The target is a bacterial inorganic diphosphatase: MNTRASRLSDLDPIDSANECINVVIETPRGARTKLAYDRERAAFVVKKVLPQGMSFPFDFGFIPSTAGDDGDPLDVLVLMDEPVPIGTVVPSRLIGVIEAVQTEKDGEEEENHRIIAVSEACELFAQVRKLADLPDAVTAQIEHFFISYNEQAGKKFEPTARSGRKRAEKILEQGRRRRGHRGRKKARAERSR

The starting nanobody, numbered sequentially along its chain, is: EVQLLESGGGLVQAGDSLRLSCAASGRTFVFYDMGWFRQAPGKEREFVAAIDFGGSITYYADSVKGRFTISRDNAKNTVYLQMNSLKPEDTAIYYCAALPLFYSSGGISAKLVEYWGQGTQVTVSS

Here is the predicted structure of the unmutated complex.
């Protein structure tokens, strides 16, 4: 079979057999070390180490073969029972999105949405079908994590809306189209996060 | 809202073991990290141990590492603290606590706790 997709970022974003998305995990729940997939090296590289007492509340990764406004693949938080190893492909269903604007150190603003998904293998959150099924406090805690995370890097993360699955699907489709036009994205996006 | 009720405290001798239990009521137990804090006479409540909502990630105060083990059973809405090799310094009222999923720098402190249990006394004699 053709194996031209030798890079994790080039995998199919859709798991057609399960009618869900594929998420490549970069940073497991509980980790303080932020990892990111480097397409050129086909490897995970250390981006930063969070302060003591600060760790990712859920597994964090990306949807392959997508690009956001910043040129990077779309970021996803994945709810699941157990954290998984770095580089694991997790078939997941979308439940919504935390829409946000991120202001970089130089004052440039970009959309920096956080898609929320549940692993298809997850039993603990099997009944969570939409973002509103999470207690407001849990969603607020996710927002506060990213606000604090970006503040530590001198950036401002501003949640603007909590939106449902349809909005998340639209963002995904836009990200798939942007990937087809990746050559037009500029270097500025490489520093976004 | 969550209600927490501890049990399993008592009087033991140094070197003994005890297992504390915390029964949680309420439909949102799985959305909390859980922890144990303790308060000795004349002191403030101090962190002992915490466990994430899924049960796989644990945190311990340096004073109890290697001796205490926190666990949770999400099917029974219950949190446990297995306390081995108990010392007189472990004498305190032990409180079960519901914690948010995210807490910023400075470690886990009593100020983060959203819900407290009533407490159970543990007394370790020499």
């Amino acid at each position: 079979m053709n194996t031209r997709a030798s890079r994790l970022s080039d995998l199919d974003p859709i798991d057609s057999a399960n009618e869900c998305i594929n998420v490549v995990i970069e940073t497991p729940r509980g980790a303080r070390t932020k990892l990111a997939y480097d397409r050129e090296r086909a490897a995970f590289v250390v981006k930063k180490v969070l302060p003591q007492g600060m760790s990712f509340p859920f597994d964090f990764g990306f949807i392959p073969s997508t690009a956001g406004d910043d040129g990077d693949p779309l970021d996803v938080l994945v709810l699941m029972d157990e954290p998984v190893p770095i580089g694991t492909v997790v078939p997941s269903r979308l439940i919504g999105v935390i829409e946000a604007v991120q202001t970089e150190k130089d004052g440039e603003e970009e959309e920096n949405h956080r898609i929320i998904a549940v692993s298809e293998a997850c039993e603990l959150f099997a009944q969570v079908r939409k973002l509103a099924d999470l207690p407001d406090a849990v969603t607020a805690q996710i927002e506060h994590f990213f606000i604090s995370y970006n503040e530590q890097a001198g950036k401002k993360f501003e949640p603007t809306a909590r939106s449902g699955r349809k909005r998340a699907e639209k963002i995904l489709e836009q990200g798939r189209r942007r990937r087809g036009h990746r050559g037009r994205k500029k270097a500025r996006a490489e520093r976004s996060r | 809202e969550v209600q927490l009720l501890e049990s399993g405290g008592g009087l033991v001798q140094a070197g003994d073991s005890l297992r504390l239990s915390c029964a949680a009521s309420g439909r949102t137990f799985v959305f909390y990290d859980m922890g144990w804090f303790r308060q000795a006479p004349g002191k403030e409540r101090e962190f002992v141990a915490a466990i994430d909502f899924g049960g796989s990630i644990t945190y311990y105060a340096d004073s109890v590492k290697g001796r205490f083990t926190i666990s949770r059973d999400n099917a029974k809405n219950t949190v446990y603290l297995q306390m081995n090799s108990l010392k007189p310094e472990d004498t305190a009222i032990y409180y079960c606590a519901a914690l948010p999923l995210f807490y910023s720098s400075g470690g886990i402190s009593a100020k983060l706790v959203e819900y407290w249990g009533q407490g159970t006394q543990v007394t370790v004699s020499s």

All structures and effects described here come from computation rather than experiment.

Step 1 makes the binder swaps V30P, F53Y and I108V. In CDR1, V30 grazes target L124 and F125; in CDR2, F53 packs against target R29, F58, L124 and F125; in CDR3, I108 has no lasting contact. Computed binding goes up sharply, and this design becomes the reference. Y53 loses target F58 but hydrogen-bonds to R29 and the M80 backbone. Binder Y32 and P100 gain packing, while F31 and F102 lose some. The added hydroxyl plausibly helps, though no swap is isolated.

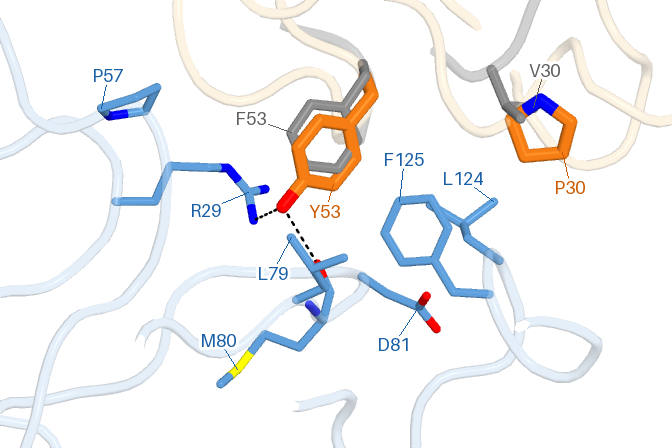
F53Y and V30P near target R29, M80, L124 and F125, with old side chains gray, new ones orange and target residues blue. In every panel, a dashed line is a polar contact in that particular model; some don't hold up in repeat predictions, and the text doesn't count them.

Step 2, F102I, replaces a CDR3 ring that only brushes target P57 and Q141. The variant is predicted to bind better and becomes the reference. I102 merely grazes P57, and packing shifts around binder F31 and L101, so the contacts offer no clear explanation.

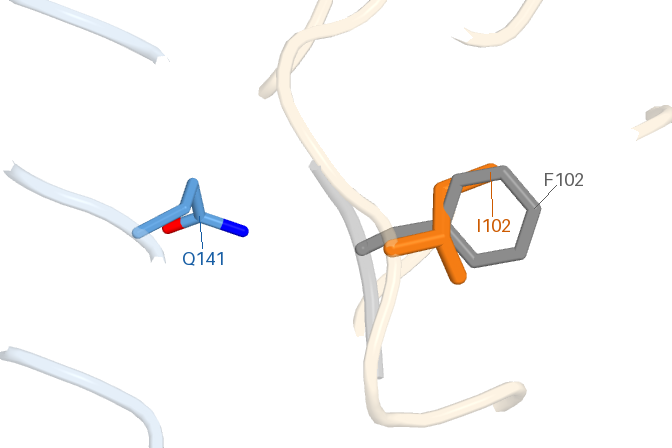
F102I beside target Q141.

Step 3 combines D52K, I57V and Y103N. Binder D52 forms a salt bridge with target R29, and I57 rests on R29 and G30. Y103 lies against target M54, P57, Q141, H144 and F145, with a backbone hydrogen bond to S55. The variant ranks far lower, with no reliable pose. Placing a positive charge beside arginine and removing a broadly packed ring could each be responsible.

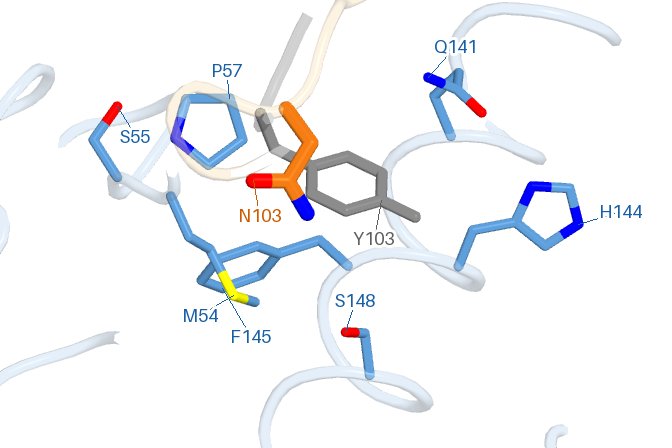
Y103N, overlaid on the reference pose, with target M54, P57, Q141, H144 and F145.

Step 4, Y32I, alters a CDR1 residue packed against target P135. Computed binding goes down steeply, and no dependable pose emerges. A flat aromatic ring probably suits the proline surface better than a branched chain does.

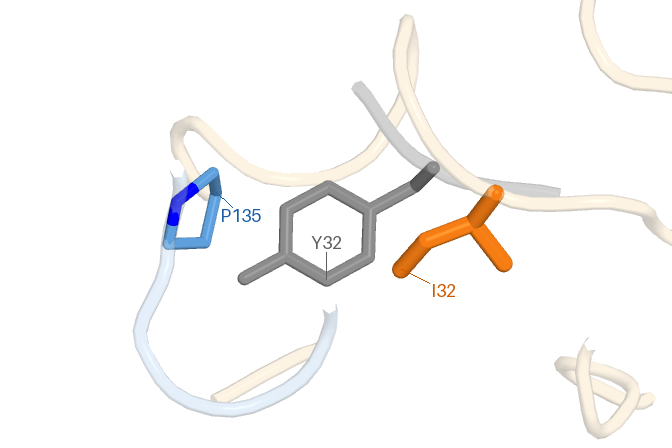
Y32I next to target P135.

Step 5 introduces P100W, L101N and L112S in CDR3. P100 contacts target A137, V138 and Q141. L101 contacts target P57, Q141 and I142 and hydrogen-bonds to Q141 through its backbone, while L112 also leans on Q141. The design comes out far behind in the prediction, its placement uncertain. Tryptophan may crowd the target helix, and the polar replacements likely forfeit nonpolar packing.

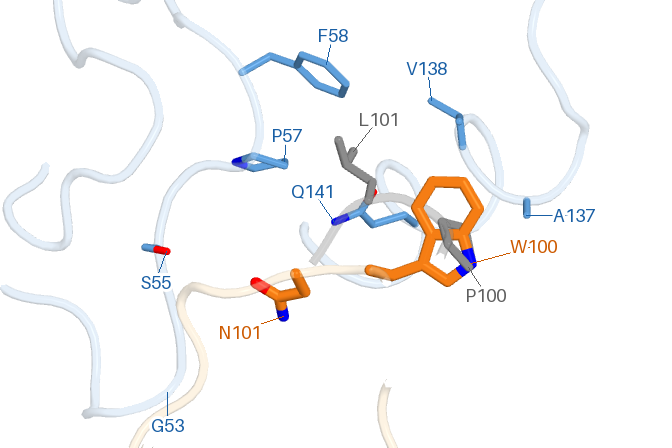
P100W and L101N near target P57, A137, V138 and Q141.

Step 6 brings T28S, P30G and G107S. Binder T28 sits on target P135, P30 skims target L124 and F125, and G107 makes no steady contact. Computed binding is essentially unchanged, so the reference stays. S28 lets go of P135 and binder F31 loses target Q127, suggesting that these contacts are dispensable.

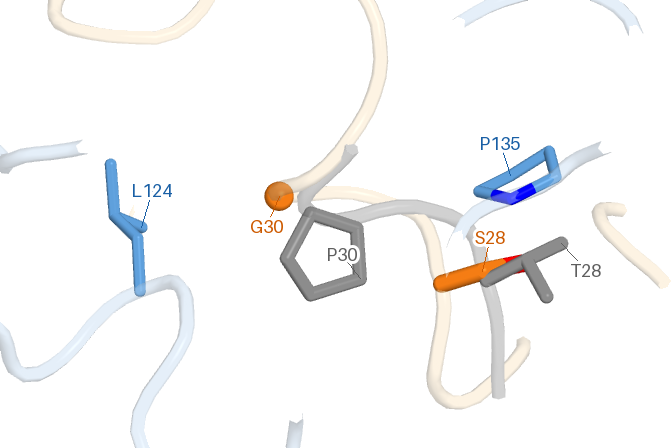
P30G and T28S with target L124 and P135.

Step 7, Y59S, shortens a CDR2 residue in marginal contact with target S55. The variant is predicted to bind much worse. S59 has no steady contact, binder L112 loses target Q141, and packing shifts around binder F31 and L101. These modest changes hardly explain the drop; the tyrosine may support the binder's own loops.

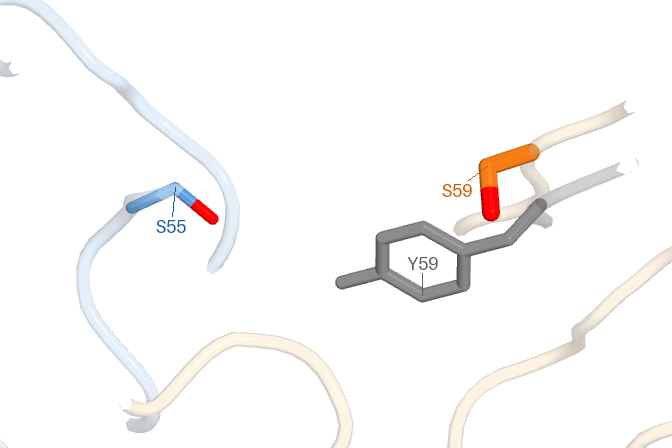
Y59S near target S55.

Step 8, F31M, changes the CDR1 residue lying on target F125, Q127, V128 and P135. It comes out ahead in the prediction and is kept as the reference. M31 trades target Q127 for L134, and binder P30 settles onto target L124. Flexible methionine seems to fit this nonpolar patch better than a rigid ring.

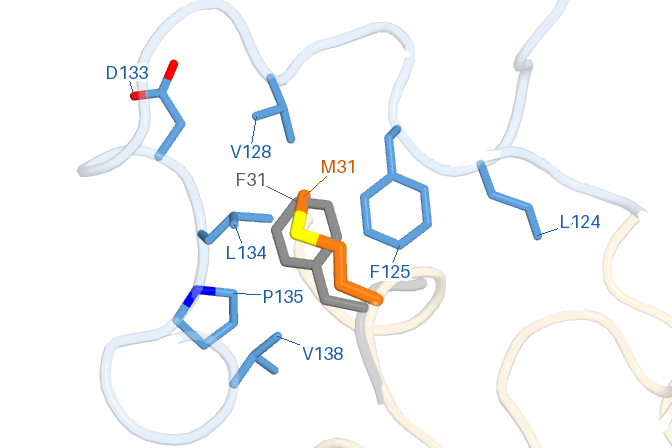
F31M among target F125, V128, L134 and P135.

Step 9, T28N, again alters the binder threonine resting on target P135. The design ranks about level, and the swap is not kept. N28 maintains the contact, consistent with a tolerant position at the edge of the interface.

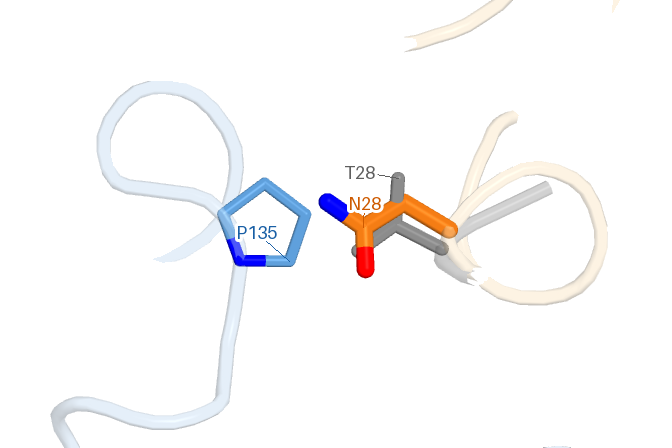
T28N beside target P135.

Step 10, Y53G, removes the binder side chain that hydrogen-bonds to target R29 and packs against R29, L124 and F125. Predicted binding goes down greatly, and no credible pose remains. Glycine can supply neither interaction and may also loosen CDR2.

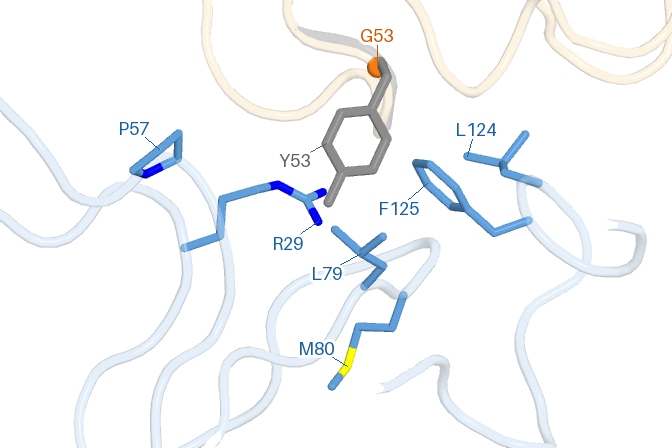
Y53G, overlaid on the reference pose, with target R29, L124 and F125.

Step 11 joins Y53F, G54K and P100M. Binder Y53 bonds to target R29, G54 lies lightly against target R29, D81, E82 and L124, and P100 meets the target helix at A137, V138 and Q141. The variant ranks much lower and cannot be placed with confidence. Phenylalanine gave a pose in the starting design, so the lost hydroxyl is probably not the whole cause; the longer chains at 54 and 100 may lack room.

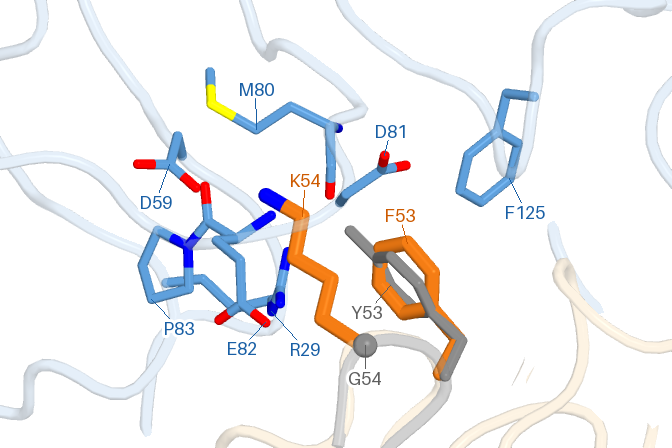
Y53F and G54K, overlaid on the reference pose, near target R29, D81, E82 and F125.

Step 12 applies D52W, Y59F and L101D. Binder D52 pairs with target R29, Y59 brushes target S55, and L101 packs against target P57 and I142 while its backbone bonds to Q141. The design is predicted to bind far worse, without a trustworthy pose. Losing the salt bridge and pressing a charge onto nonpolar residues are both plausible causes.

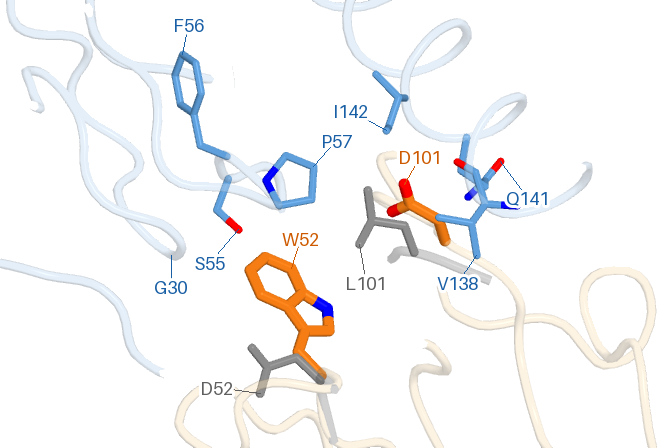
L101D and D52W, overlaid on the reference pose, near target G30, P57, Q141 and I142.

Step 13 makes M31Y, P100E and I102N. Binder M31 covers target F125, V128, L134 and P135, P100 lies on target A137, V138 and Q141, and I102 grazes target P57. Computed binding goes down heavily, and the pose is unresolved. Each swap adds polarity against a largely nonpolar surface, which may be the shared problem.

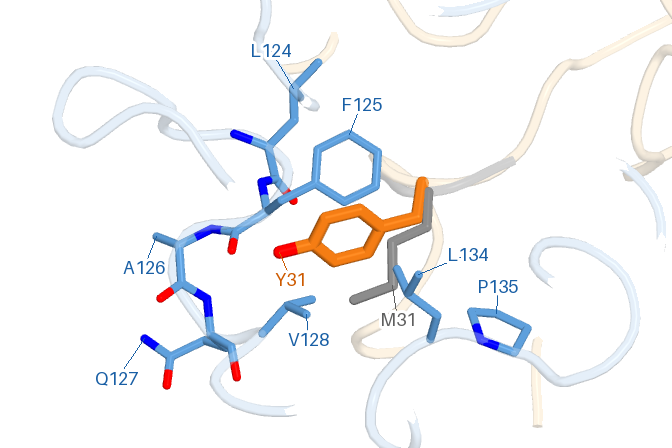
M31Y, overlaid on the reference pose, among target F125, V128, L134 and P135.

Step 14 combines I57Y, P100L and L101G. Binder I57 touches target R29 and G30, P100 touches target A137, V138 and Q141, and L101 reaches target P57 and I142. The variant falls far behind in the prediction, with no convincing placement. Glycine removes the leucine's packing, and replacing proline may reshape CDR3, but their effects cannot be separated from that of I57Y.

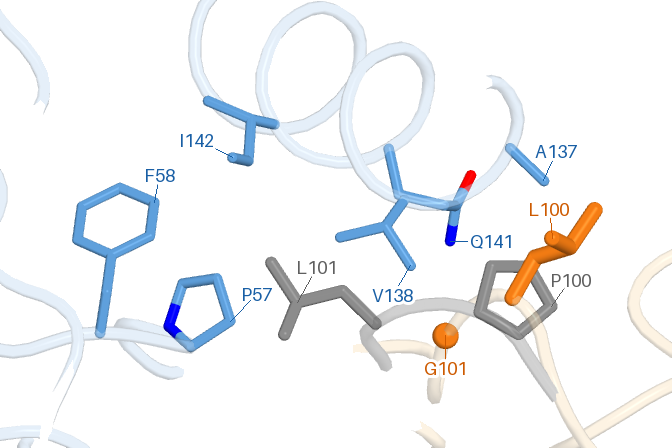
P100L and L101G, overlaid on the reference pose, with target P57, A137, V138, Q141 and I142.

Step 15 introduces P30V, S104G and S105P. Binder P30 rests on target L124; in CDR3, S104 skims target G53 and M54, and S105 shares a backbone hydrogen bond with G53. The design ranks far lower. V30 retains L124, but the backbone bond moves to binder G104, and Y103 loses target M54, among other gains and losses. Proline lacks a backbone NH and may force a less favorable loop shape.

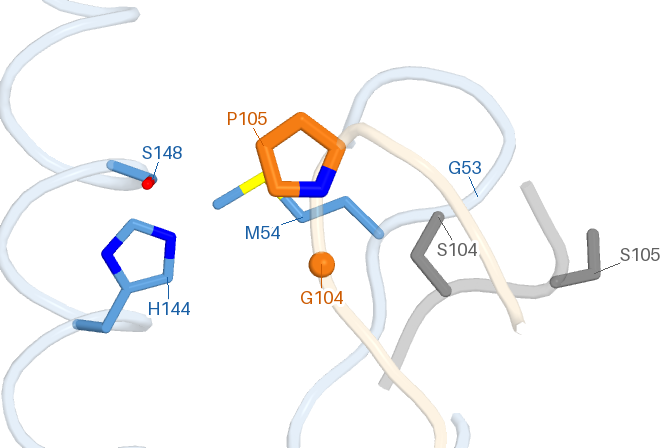
S105P and S104G, with the reference binder overlaid on the new pose, near target G53, M54, H144 and S148.

Step 16 makes M31L, Y53A and S56G. Binder M31 occupies the target patch around F125 and L134, Y53 engages target R29, L124 and F125, and S56 lightly touches target R29, E82 and P83. The variant is predicted to bind much worse and finds no reliable pose. Given the result with Y53G, losing the ring could suffice, leaving the other swaps unjudged.

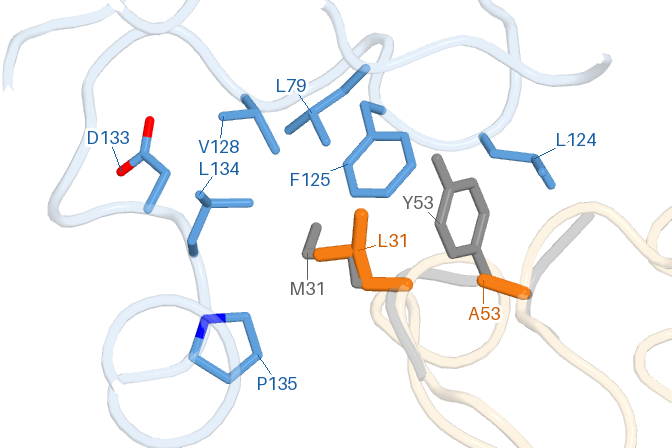
M31L and Y53A, overlaid on the reference pose, with target L124, F125, V128 and L134.

Step 17, M31W, enlarges the binder residue against target F125, V128, L134 and P135. Computed binding goes down markedly. W31 keeps these partners, while binder T28 loses target P135, and Y53 and L101 gain some packing. The contacts explain little, though the bulky ring may fit awkwardly.

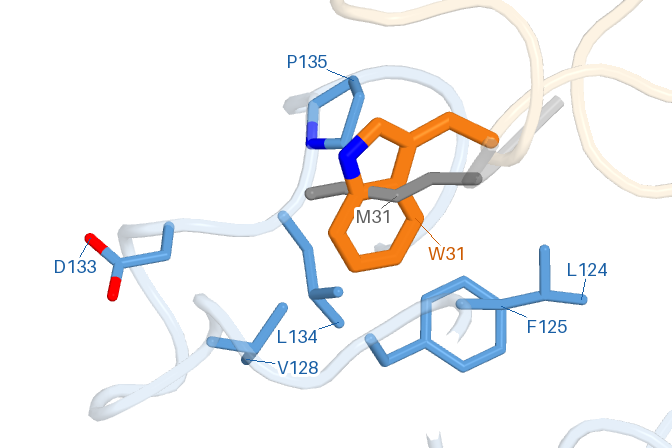
M31W among target F125, V128, L134 and P135.

The best design is the reference from step 8, carrying V30P, F31M, F53Y, F102I and I108V. It has a confidently modelled interface and is predicted to bind far better than the start: EVQLLESGGGLVQAGDSLRLSCAASGRTFPMYDMGWFRQAPGKEREFVAAIDYGGSITYYADSVKGRFTISRDNAKNTVYLQMNSLKPEDTAIYYCAALPLIYSSGGVSAKLVEYWGQGTQVTVSS

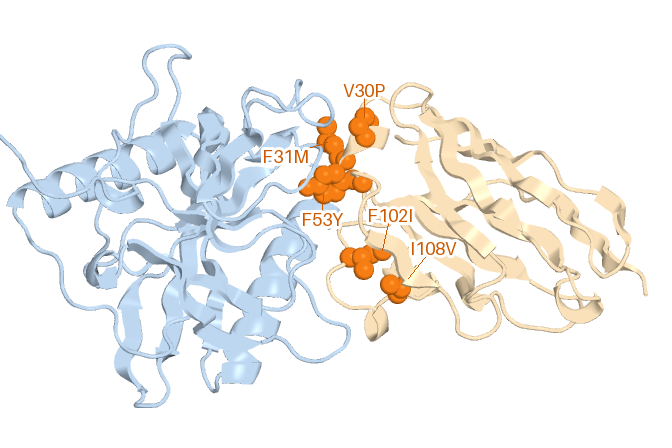
The whole final complex, with the target pale blue, the binder pale orange and side chains that differ from the start as orange spheres.

The predictions favor a binder that combines nonpolar packing with polar anchors at target R29. In CDR2, that means tyrosine at 53, bonding to R29 and covering target L124 and F125, alongside aspartate at 52. In CDR1, methionine at 31 suits target F125, V128, L134 and P135 better than phenylalanine or tryptophan, and tyrosine at 32 suits P135. In CDR3, P100, L101 and Y103 carry the contact with the target helix around Q141 and the loop around P57, while S105 bonds to the target backbone. Support for those residues and for D52 comes only from combined swaps. Isoleucine is preferred to phenylalanine at binder position 102, and Y59 is worth keeping despite its slight contact, whereas position 28 tolerates small polar residues. The predictions argue against removing the rings at binder positions 32, 53 and 59 or adding bulk at 31 and, less certainly, against a positive charge facing target R29, polar groups on the nonpolar patches, or replacing binder P100.